# Mutating a nanobody against a CdiI immunity protein

The target is a CdiI immunity protein domain-containing protein from Enterobacterales.

Target sequence: MKTNYCILGNNYHIENVENIYDEISALDFNKTELEEVTRLDEDLFQLALNDGVVVDIGWYPSFEEGGEFIIQMIQNSDWDHPIIKISSGWDKNELIEKLNIVLEQLPFCLKS

Starting nanobody, numbered sequentially along the chain: EVQLLESGGGEVQPGGSLRLSCAASGFTFSDYKMSWYRQAPGKQREWVSTINTGGATKYAESVKGRFTISRDNAKNTLYLQMSSLRAEDTAVYYCAAIPSFRALYRLGLPDRPVYWGQGTLVTVKP

Structure prediction before any mutation:
């Protein structure tokens, strides 16, 4: 039923969402990686659609500075063969840009 | 039914070592982040350490460098190797399971413990 989502300060219209988990919008990008390091886990963001598509974001290597966000599009729980796998450094604007690249592949996702 | 069963607690002298174990059953262990918490008498339960599904670890500042968390997914077992023990480490230690988003994306559960063990007492003698 819900189709409007706020992610990293941007509004999206996304249809067919089964579930969303968003800890990435709570990160303080004005802090250093080290200052946020205990939050930088593999489970930061997941958007799951009813058709088995998942958009996932985690930080790797987890709990360490010098890592990166990995943004993945997965189908049917096949984490070994993501449809898309791209990375972002510790920068909010870069993360938004990279997430948008992945979200644009969804058939019913519109930026507002 | 989910079970988390801690063992390995006991009395130890300051500077000593103990290894705690937590045997898990009733859920897919490899899909959960695992944590240790502890509660000293009269105090609130506090987080000690977490190991995620990929094996990455983090520690509370008070135990960093002295405690090592590890897991054996083949044995469904979580461990805490404690060394250089101090009187302030005296507490009941609890094993906790935290759903990973991969395992529970359908449920929308928060990133917090959902299963707890009964605890094992560690006493560091003065």
């Amino acid at each position: 039923m819900k189709t409007n989502y706020c992610i990293l300060g941007n509004n999206y219209h996304i249809e067919n969402v089964e579930n969303i988990y968003d800890e990435i919008s709570a990160l303080d990008f004005n802090k250093t990686e080290l200052e946020e390091v205990t939050r930088l886990d593999e489970d930061l963001f997941q958007l799951a659609l009813n058709d088995g598509v998942v958009v996932d974001i985690g930080w790797y290597p987890s709990f360490e500075e010098g890592g990166e966000f990995i943004i993945q599009m997965i189908q049917n729980s096949d984490w070994d063969h993501p449809i898309i796998k791209i990375s972002s450094g510790w920068d909010k604007n870069e993360l938004i840009e990279k997430l948008n690249i992945v979200l644009e592949q969804l058939p019913f996702c519109l930026k507002s | 039914e989910v079970q988390l069963l801690e063992s390995g607690g006991g009395e130890v002298q300051p500077g000593g070592s103990l290894r705690l174990s937590c045997a898990a059953s009733g859920f897919t262990f490899s899909d959960y982040k695992m944590s240790w918490y502890r509660q000293a008498p009269g105090k609130q339960r506090e987080w000690v350490s977490t190991i995620n599904t990929g094996g990455a670890t983090k520690y509370a500042e008070s135990v960093k460098g002295r405690f090592t968390i590890s897991r054996d997914n083949a044995k469904n077992t979580l461990y805490l190797q404690m060394s250089s023990l101090r009187a302030e480490d005296t507490a009941v230690y609890y094993c906790a399971a935290i759903p990973s988003f991969r395992a529970l994306y359908r449920l929308g559960l928060p990133d917090r413990p959902v299963y707890w063990g009964q605890g094992t007492l560690v006493t560091v003698k003065p």

All structures and binding changes here are computed predictions, not lab measurements.

## Round 1: N52Y/R102V

The binder's N52, in CDR2, hydrogen-bonds to target D41 and S62 and rests against E42 and F63. Its R102, in CDR3, lies against target W79. Incorporating N52Y/R102V is predicted to reduce affinity sharply. No reliable complex emerges. Tyrosine may crowd a small polar site and valine may fall short of the tryptophan, but their effects cannot be separated.

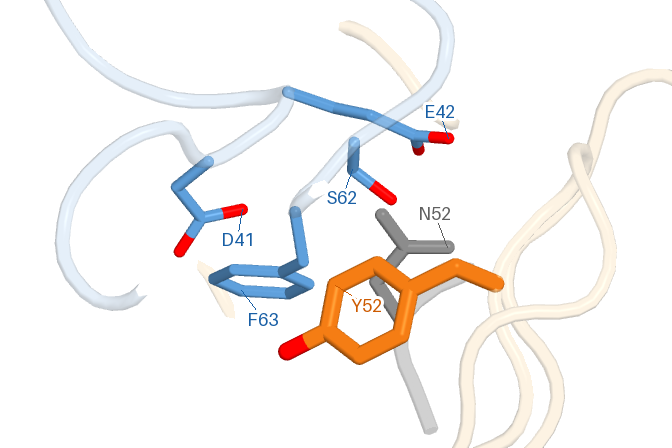
N52Y, with the old side chain gray, the new one orange, and target D41, E42, S62 and F63 blue. In every panel, a dashed line is a polar contact in that particular model; some don't hold up in repeat predictions, and the text doesn't count them.

## Round 2: K33R/T57I/S100H

Binder K33, in CDR1, forms a salt bridge with target D41, while T57 (CDR2) and S100 (CDR3) only graze target F63 and D43, respectively. With these mutations in place, the nanobody is expected to bind far worse. Its placement becomes uncertain, leaving no contacts to show which change matters.

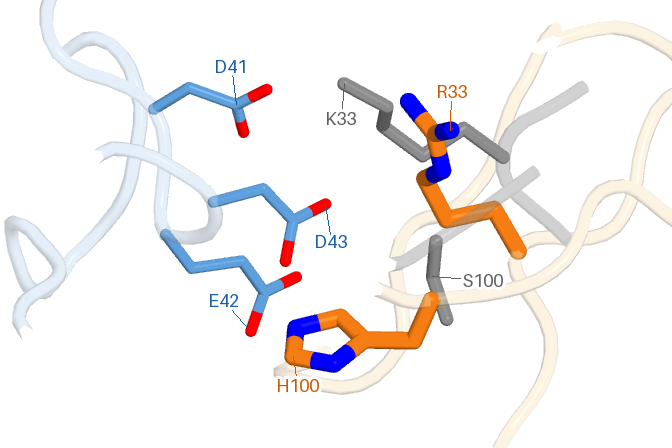
K33R and S100H beside target D41, E42 and D43.

## Round 3: K58H

K58 in CDR2 hydrogen-bonds to the backbone of target T38 and lies against T38 and F63. Once K58H is made, the modelled interaction is badly undermined, with no dependable binding mode. Histidine probably cannot match lysine's combination of a long packing surface and a hydrogen-bonding tip.

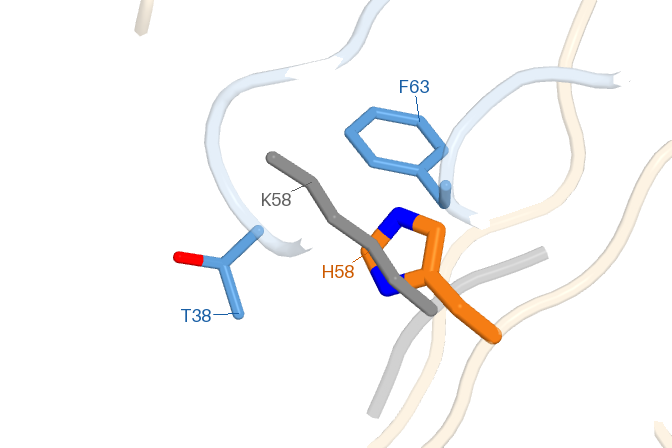
K58H with target T38 and F63.

## Round 4: Y105F/G108Y

In CDR3, Y105 touches target A48 and hydrogen-bonds through its backbone to target N19, which binder G108 brushes. The double mutant's predicted binding is about the same, so the starting sequence remains the working design. F105 only skims target Q46 and S77, while Y108 settles against target Y21. The gain may offset the loss.

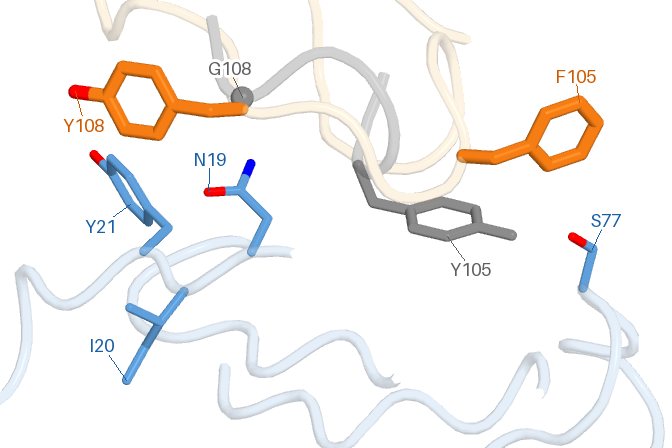
Y105F/G108Y near target N19, Y21 and S77, with the old binder overlaid on the new pose.

## Round 5: R102T/G108L

This pair replaces binder R102, against target W79, and G108, at the edge of target N19. Here's what it does in the prediction: it lowers affinity greatly. The complex is too uncertain to read, though losing arginine's reach and charge is a possible cause.

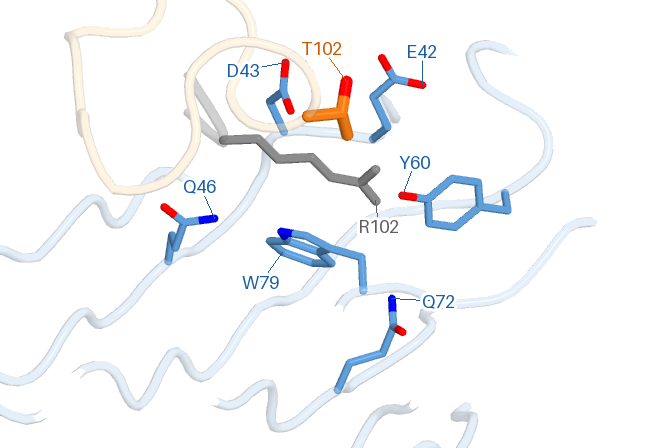
R102T amid target Q46, Y60, Q72 and W79.

## Round 6: T53Y/K58Y/R102L

T53 in CDR2 hydrogen-bonds to target E42, while binder K58 meets target T38 and F63, and R102 meets target W79. Carrying the three mutations, the modelled complex appears far less stable than the working design. No trustworthy arrangement is found. Each mutation replaces an interface residue, so any could be responsible.

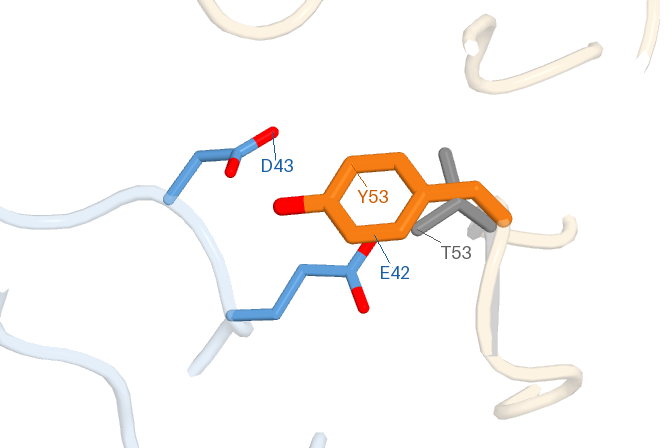
T53Y near target E42 and D43, with the variant overlaid on the earlier pose.

## Round 7: S100Y/F101L/P110Y

In CDR3, S100 grazes target D43 and P110 has no consistent partner. F101 sits against target Y21, D43 and Q46, with its backbone hydrogen-bonded to D43. Incorporating S100Y/F101L/P110Y is predicted to boost affinity, and this becomes the working design.

The pose shifts. Y100 hydrogen-bonds to target E42 and leans on D43. L101 keeps the old packing partners, but its backbone now bonds to target Q46. Y110 rests on target E18 and makes a backbone hydrogen bond to N19, perhaps helped by removing proline's constraint. Binder R112 gains packing against target Y21 and a salt bridge to D43, while binder N52 and T53 lose contact with target E42. No single mutation can take the credit.

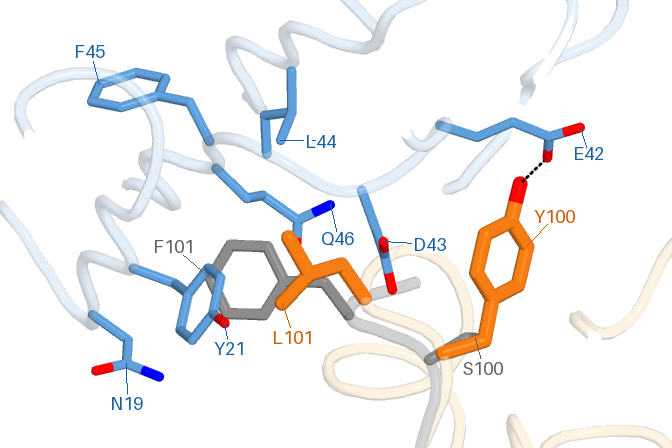
F101L and S100Y with target Y21, E42, D43 and Q46.

## Round 8: R102W

Binder R102 now hydrogen-bonds to target Y60 as well as touching W79. With R102W in place, the nanobody is expected to bind much worse. It has no clear position on the target, suggesting that a rigid, neutral ring cannot stand in for the flexible cation.

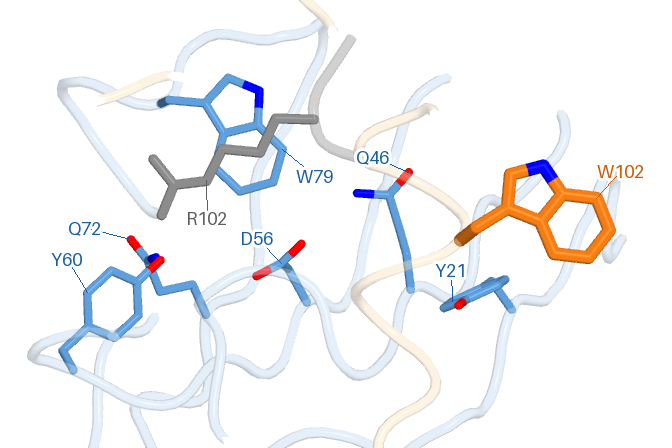
R102W near target D56, Y60 and W79, with the variant overlaid on the earlier pose.

## Round 9: K33R

In the working design, binder K33 forms salt bridges with both target D41 and D43. Once K33R is made, the predicted interaction is severely weakened, and no credible pose remains. The charge is unchanged, so arginine's longer reach and broader head probably fit these carboxylates poorly.

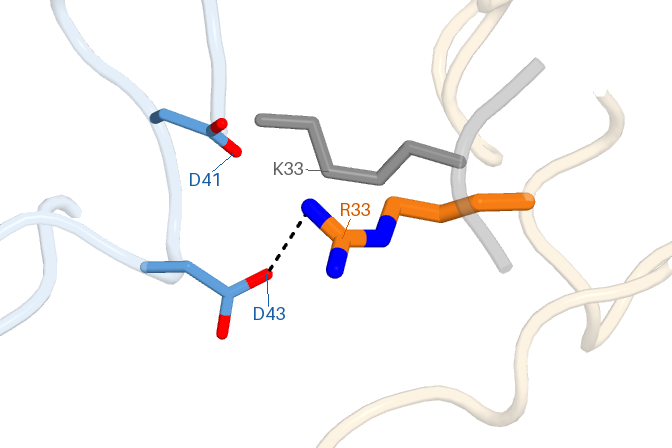
K33R with target D41 and D43.

## Round 10: K33R/P99H/L101F

Binder K33 pairs with target D41 and D43, P99 in CDR3 brushes target D43, and L101 nestles against target Y21, D43 and Q46. The triple mutant's computed binding is greatly diminished. Its contacts cannot be assigned, but K33R alone could account for the drop.

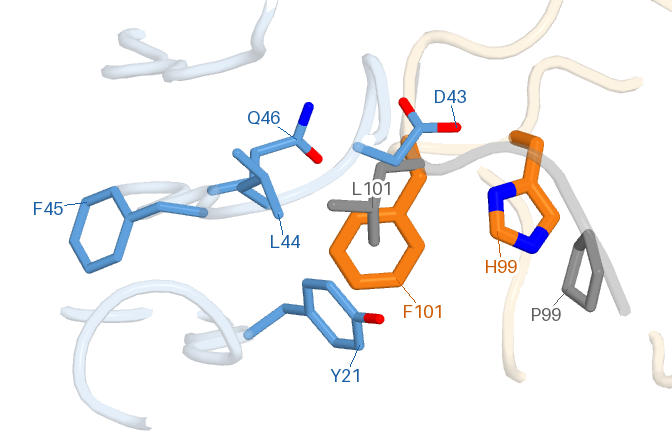
L101F and P99H near target Y21, D43 and Q46.

## Round 11: K33R/L109Y

Binder K33 bridges target D41 and D43, whereas L109 in CDR3 has no lasting contact. Here's what changing both does: it lowers predicted affinity steeply. The pose is again uncertain, so the added tyrosine apparently cannot rescue K33R.

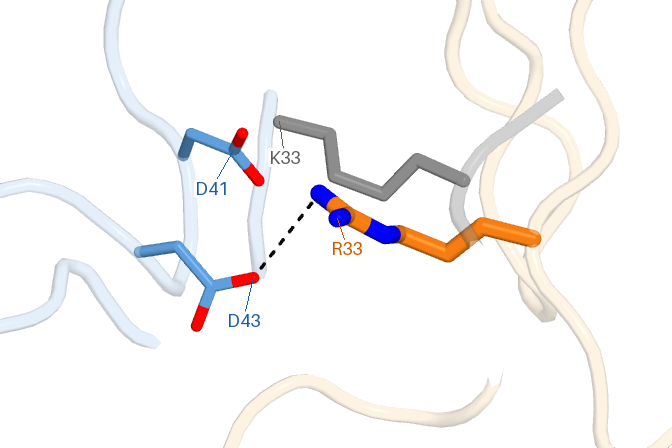
K33R beside target D41 and D43.

## Round 12: N52Y/L101F/Y110H

Binder N52 hydrogen-bonds to target D41 and S62, L101 contacts target Y21, D43 and Q46, and Y110 engages target E18 and N19. Carrying these mutations, the predicted complex appears much less stable than the working design and lacks a reliable geometry. N52Y, shared with round 1, is a suspect, though neither round isolates it.

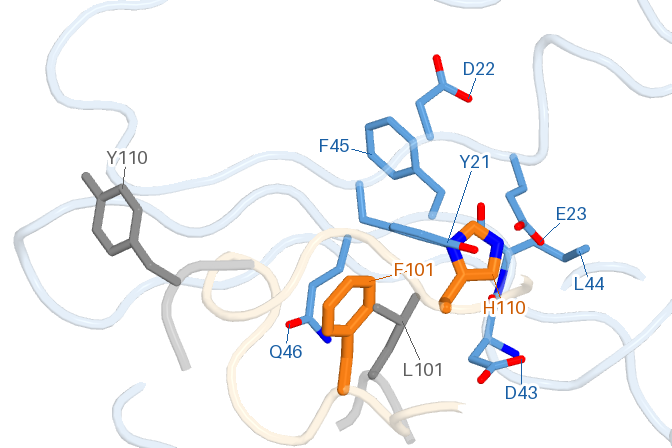
L101F and Y110H near target Y21, E23, D43 and Q46, with the variant overlaid on the earlier pose.

## Round 13: G54S/P99L

G54 in CDR2 currently has no regular target contact, and binder P99 only skims target D43. Incorporating G54S/P99L is predicted to raise affinity, and both mutations join the working design.

S54 hydrogen-bonds to target E42, while L99 remains marginal. Elsewhere, binder R102 gains a salt bridge to target D56, and Y105 meets target V54. A small hydroxyl donor suits the glutamate, but replacing proline may also help CDR3 settle.

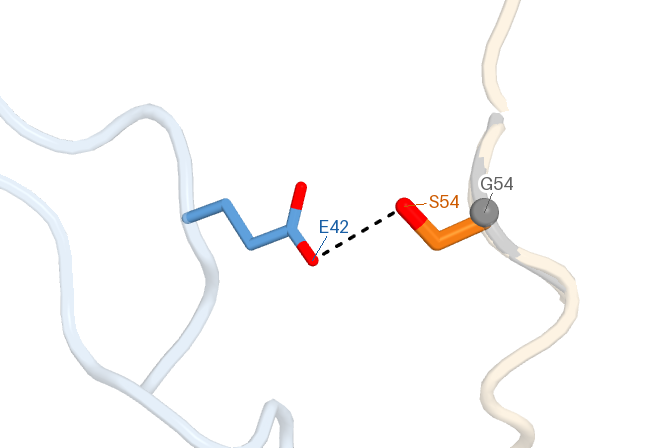
G54S with target E42.

## Round 14: Y110L

Binder Y110 rests on target E18 and hydrogen-bonds through its backbone to N19. With Y110L in place, the nanobody is expected to bind about equally well, and tyrosine stays. L110 loses the packing but keeps the backbone bond, suggesting that the main chain matters more here than the ring.

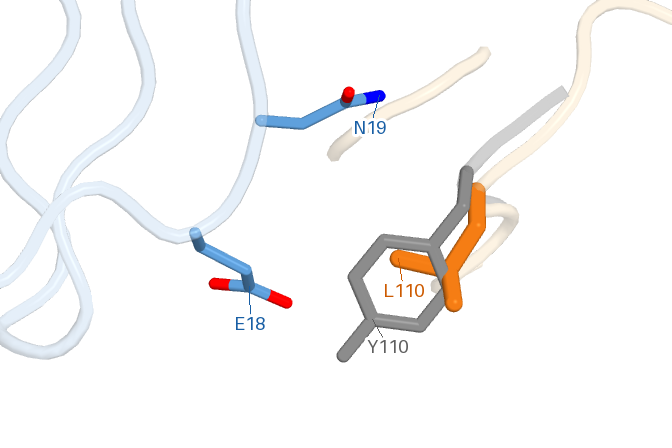
Y110L with target E18 and N19.

## Round 15: L101V/R102W/L104I

In CDR3, L101 now touches target Y21, D43, F45 and Q46, R102 engages target D56, Y60 and W79, and L104 grazes target N19 and Q46. Once all three are changed, the modelled interaction is heavily undermined. No convincing pose appears, and R102W, damaging alone in round 8, may be enough to explain it.

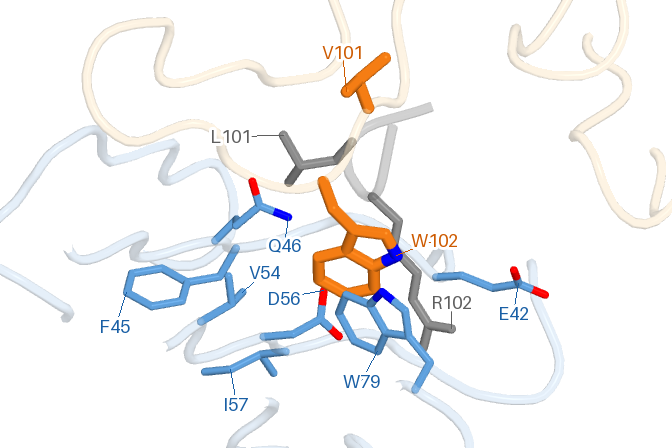
R102W and L101V near target F45, Q46, D56 and W79, with the variant overlaid on the earlier pose.

## Round 16: K33H/T57F

Binder K33 pairs with target D41 and D43, while T57 lightly touches target F63. This mutant's predicted binding is sharply diminished, with no interpretable interface. Histidine, shorter and mostly neutral, probably cannot keep the salt bridges, although the phenylalanine may contribute too.

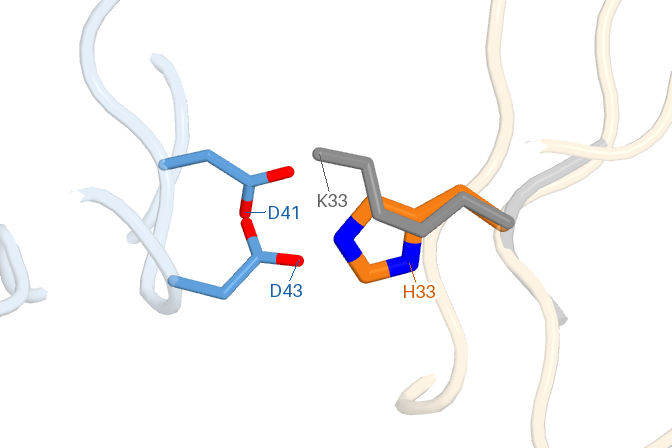
K33H near target D41 and D43, with the variant overlaid on the earlier pose.

## Round 17: R102Y/R112Y

Binder R102 contacts target D56, Y60 and W79. R112, also in CDR3, forms salt bridges with target E23 and D43, and both packs against and hydrogen-bonds to Y21. Here's what the tyrosines do: they cut computed affinity drastically. The binder cannot be placed with confidence, plausibly because it loses two positive charges facing an acidic surface.

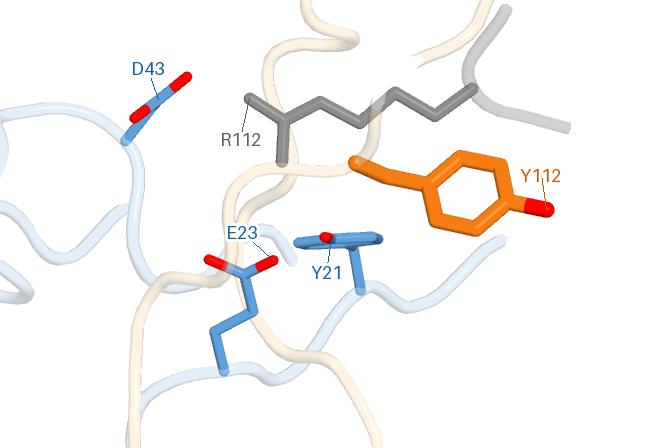
R112Y near target Y21, E23 and D43, with the variant overlaid on the earlier pose.

## Round 18: L101I

Binder L101 lies against target Y21, D43, F45 and Q46, with backbone hydrogen bonds to D43 and Q46. Carrying L101I, the modelled complex appears less stable than the working design. I101 keeps the packing partners but loses those bonds, perhaps because branching next to the backbone disturbs their geometry.

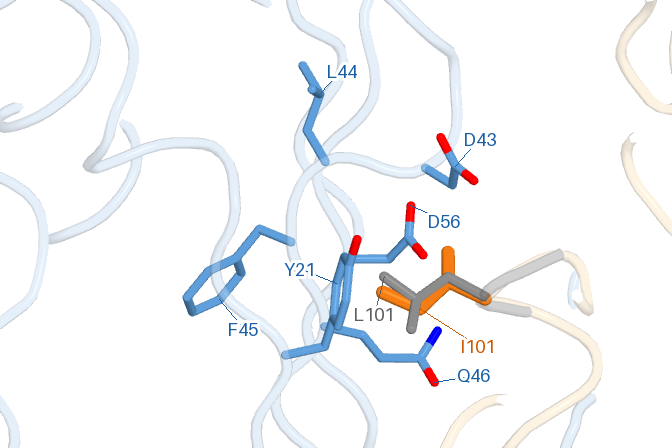
L101I amid target Y21, D43, F45 and Q46.

## Round 19: Y100S

Binder Y100 hydrogen-bonds to target E42 and leans on D43, and this mutation restores the starting serine. Incorporating Y100S is predicted to boost affinity, so it is kept.

S100 hardly reaches target D43. Binder T53 regains a hydrogen bond to target E42, A56 meets target S62, and Y105 bonds to the backbone of target G52. Meanwhile, binder K33 lets go of target D43, and L101 of target F45. The smaller residue may let the loops seat better, which suggests that round 7's gain came from its other mutations.

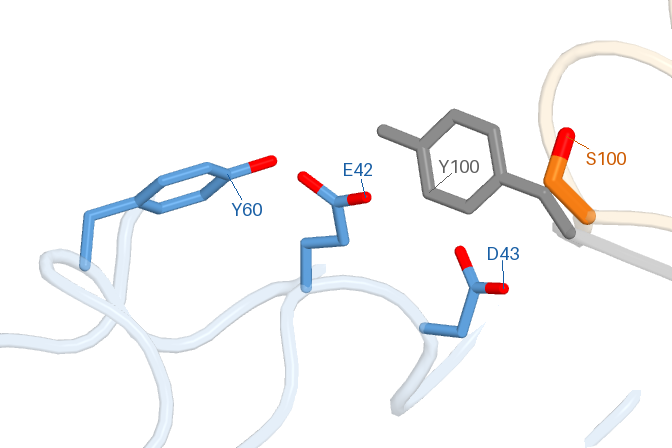
Y100S with target E42, D43 and Y60.

## What this target wants

The best design is the one from round 19. It carries G54S/P99L/F101L/P110Y and is predicted to bind far better than the start, with a confidently modelled interface.

Final sequence: EVQLLESGGGEVQPGGSLRLSCAASGFTFSDYKMSWYRQAPGKQREWVSTINTSGATKYAESVKGRFTISRDNAKNTLYLQMSSLRAEDTAVYYCAAILSLRALYRLGLYDRPVYWGQGTLVTVKP

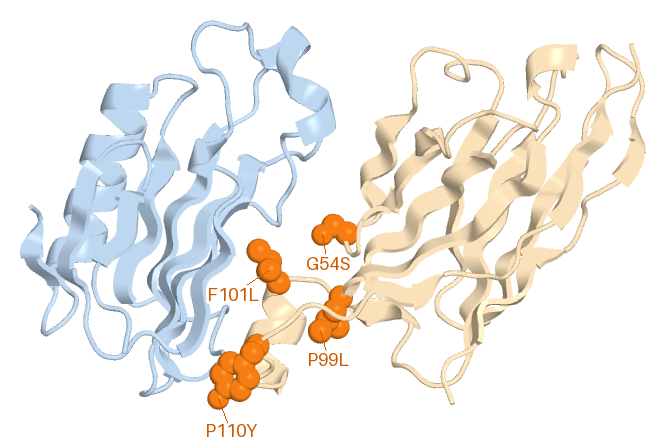
The final complex, with the target pale blue, the binder pale orange, and side chains that differ from the start as orange spheres.

The predictions favor specific basic residues on the binder: K33 for target D41, K58 for target T38 and F63, and R102 against target W79. Single substitutions support all three, whereas the case for R112, at target Y21 and D43, rests mainly on contacts. In CDR2, they favor small polar side chains at 52, 53 and 54 that hydrogen-bond to target D41, S62 and E42.

In CDR3, they favor leucine at 101, against target Y21, D43 and Q46, and serine over tyrosine at 100. Either tyrosine or leucine at 110 supports the backbone bond to target N19. Binder Y105 ends up against target G52, V54, S77 and W79, though an earlier variant with phenylalanine there was tolerated.

They argue against arginine at 33, histidine at 58, isoleucine at 101, tryptophan at 102 and, less certainly, bulky rings elsewhere in CDR2. At this interface, even a swap that preserves charge or size can cost predicted affinity.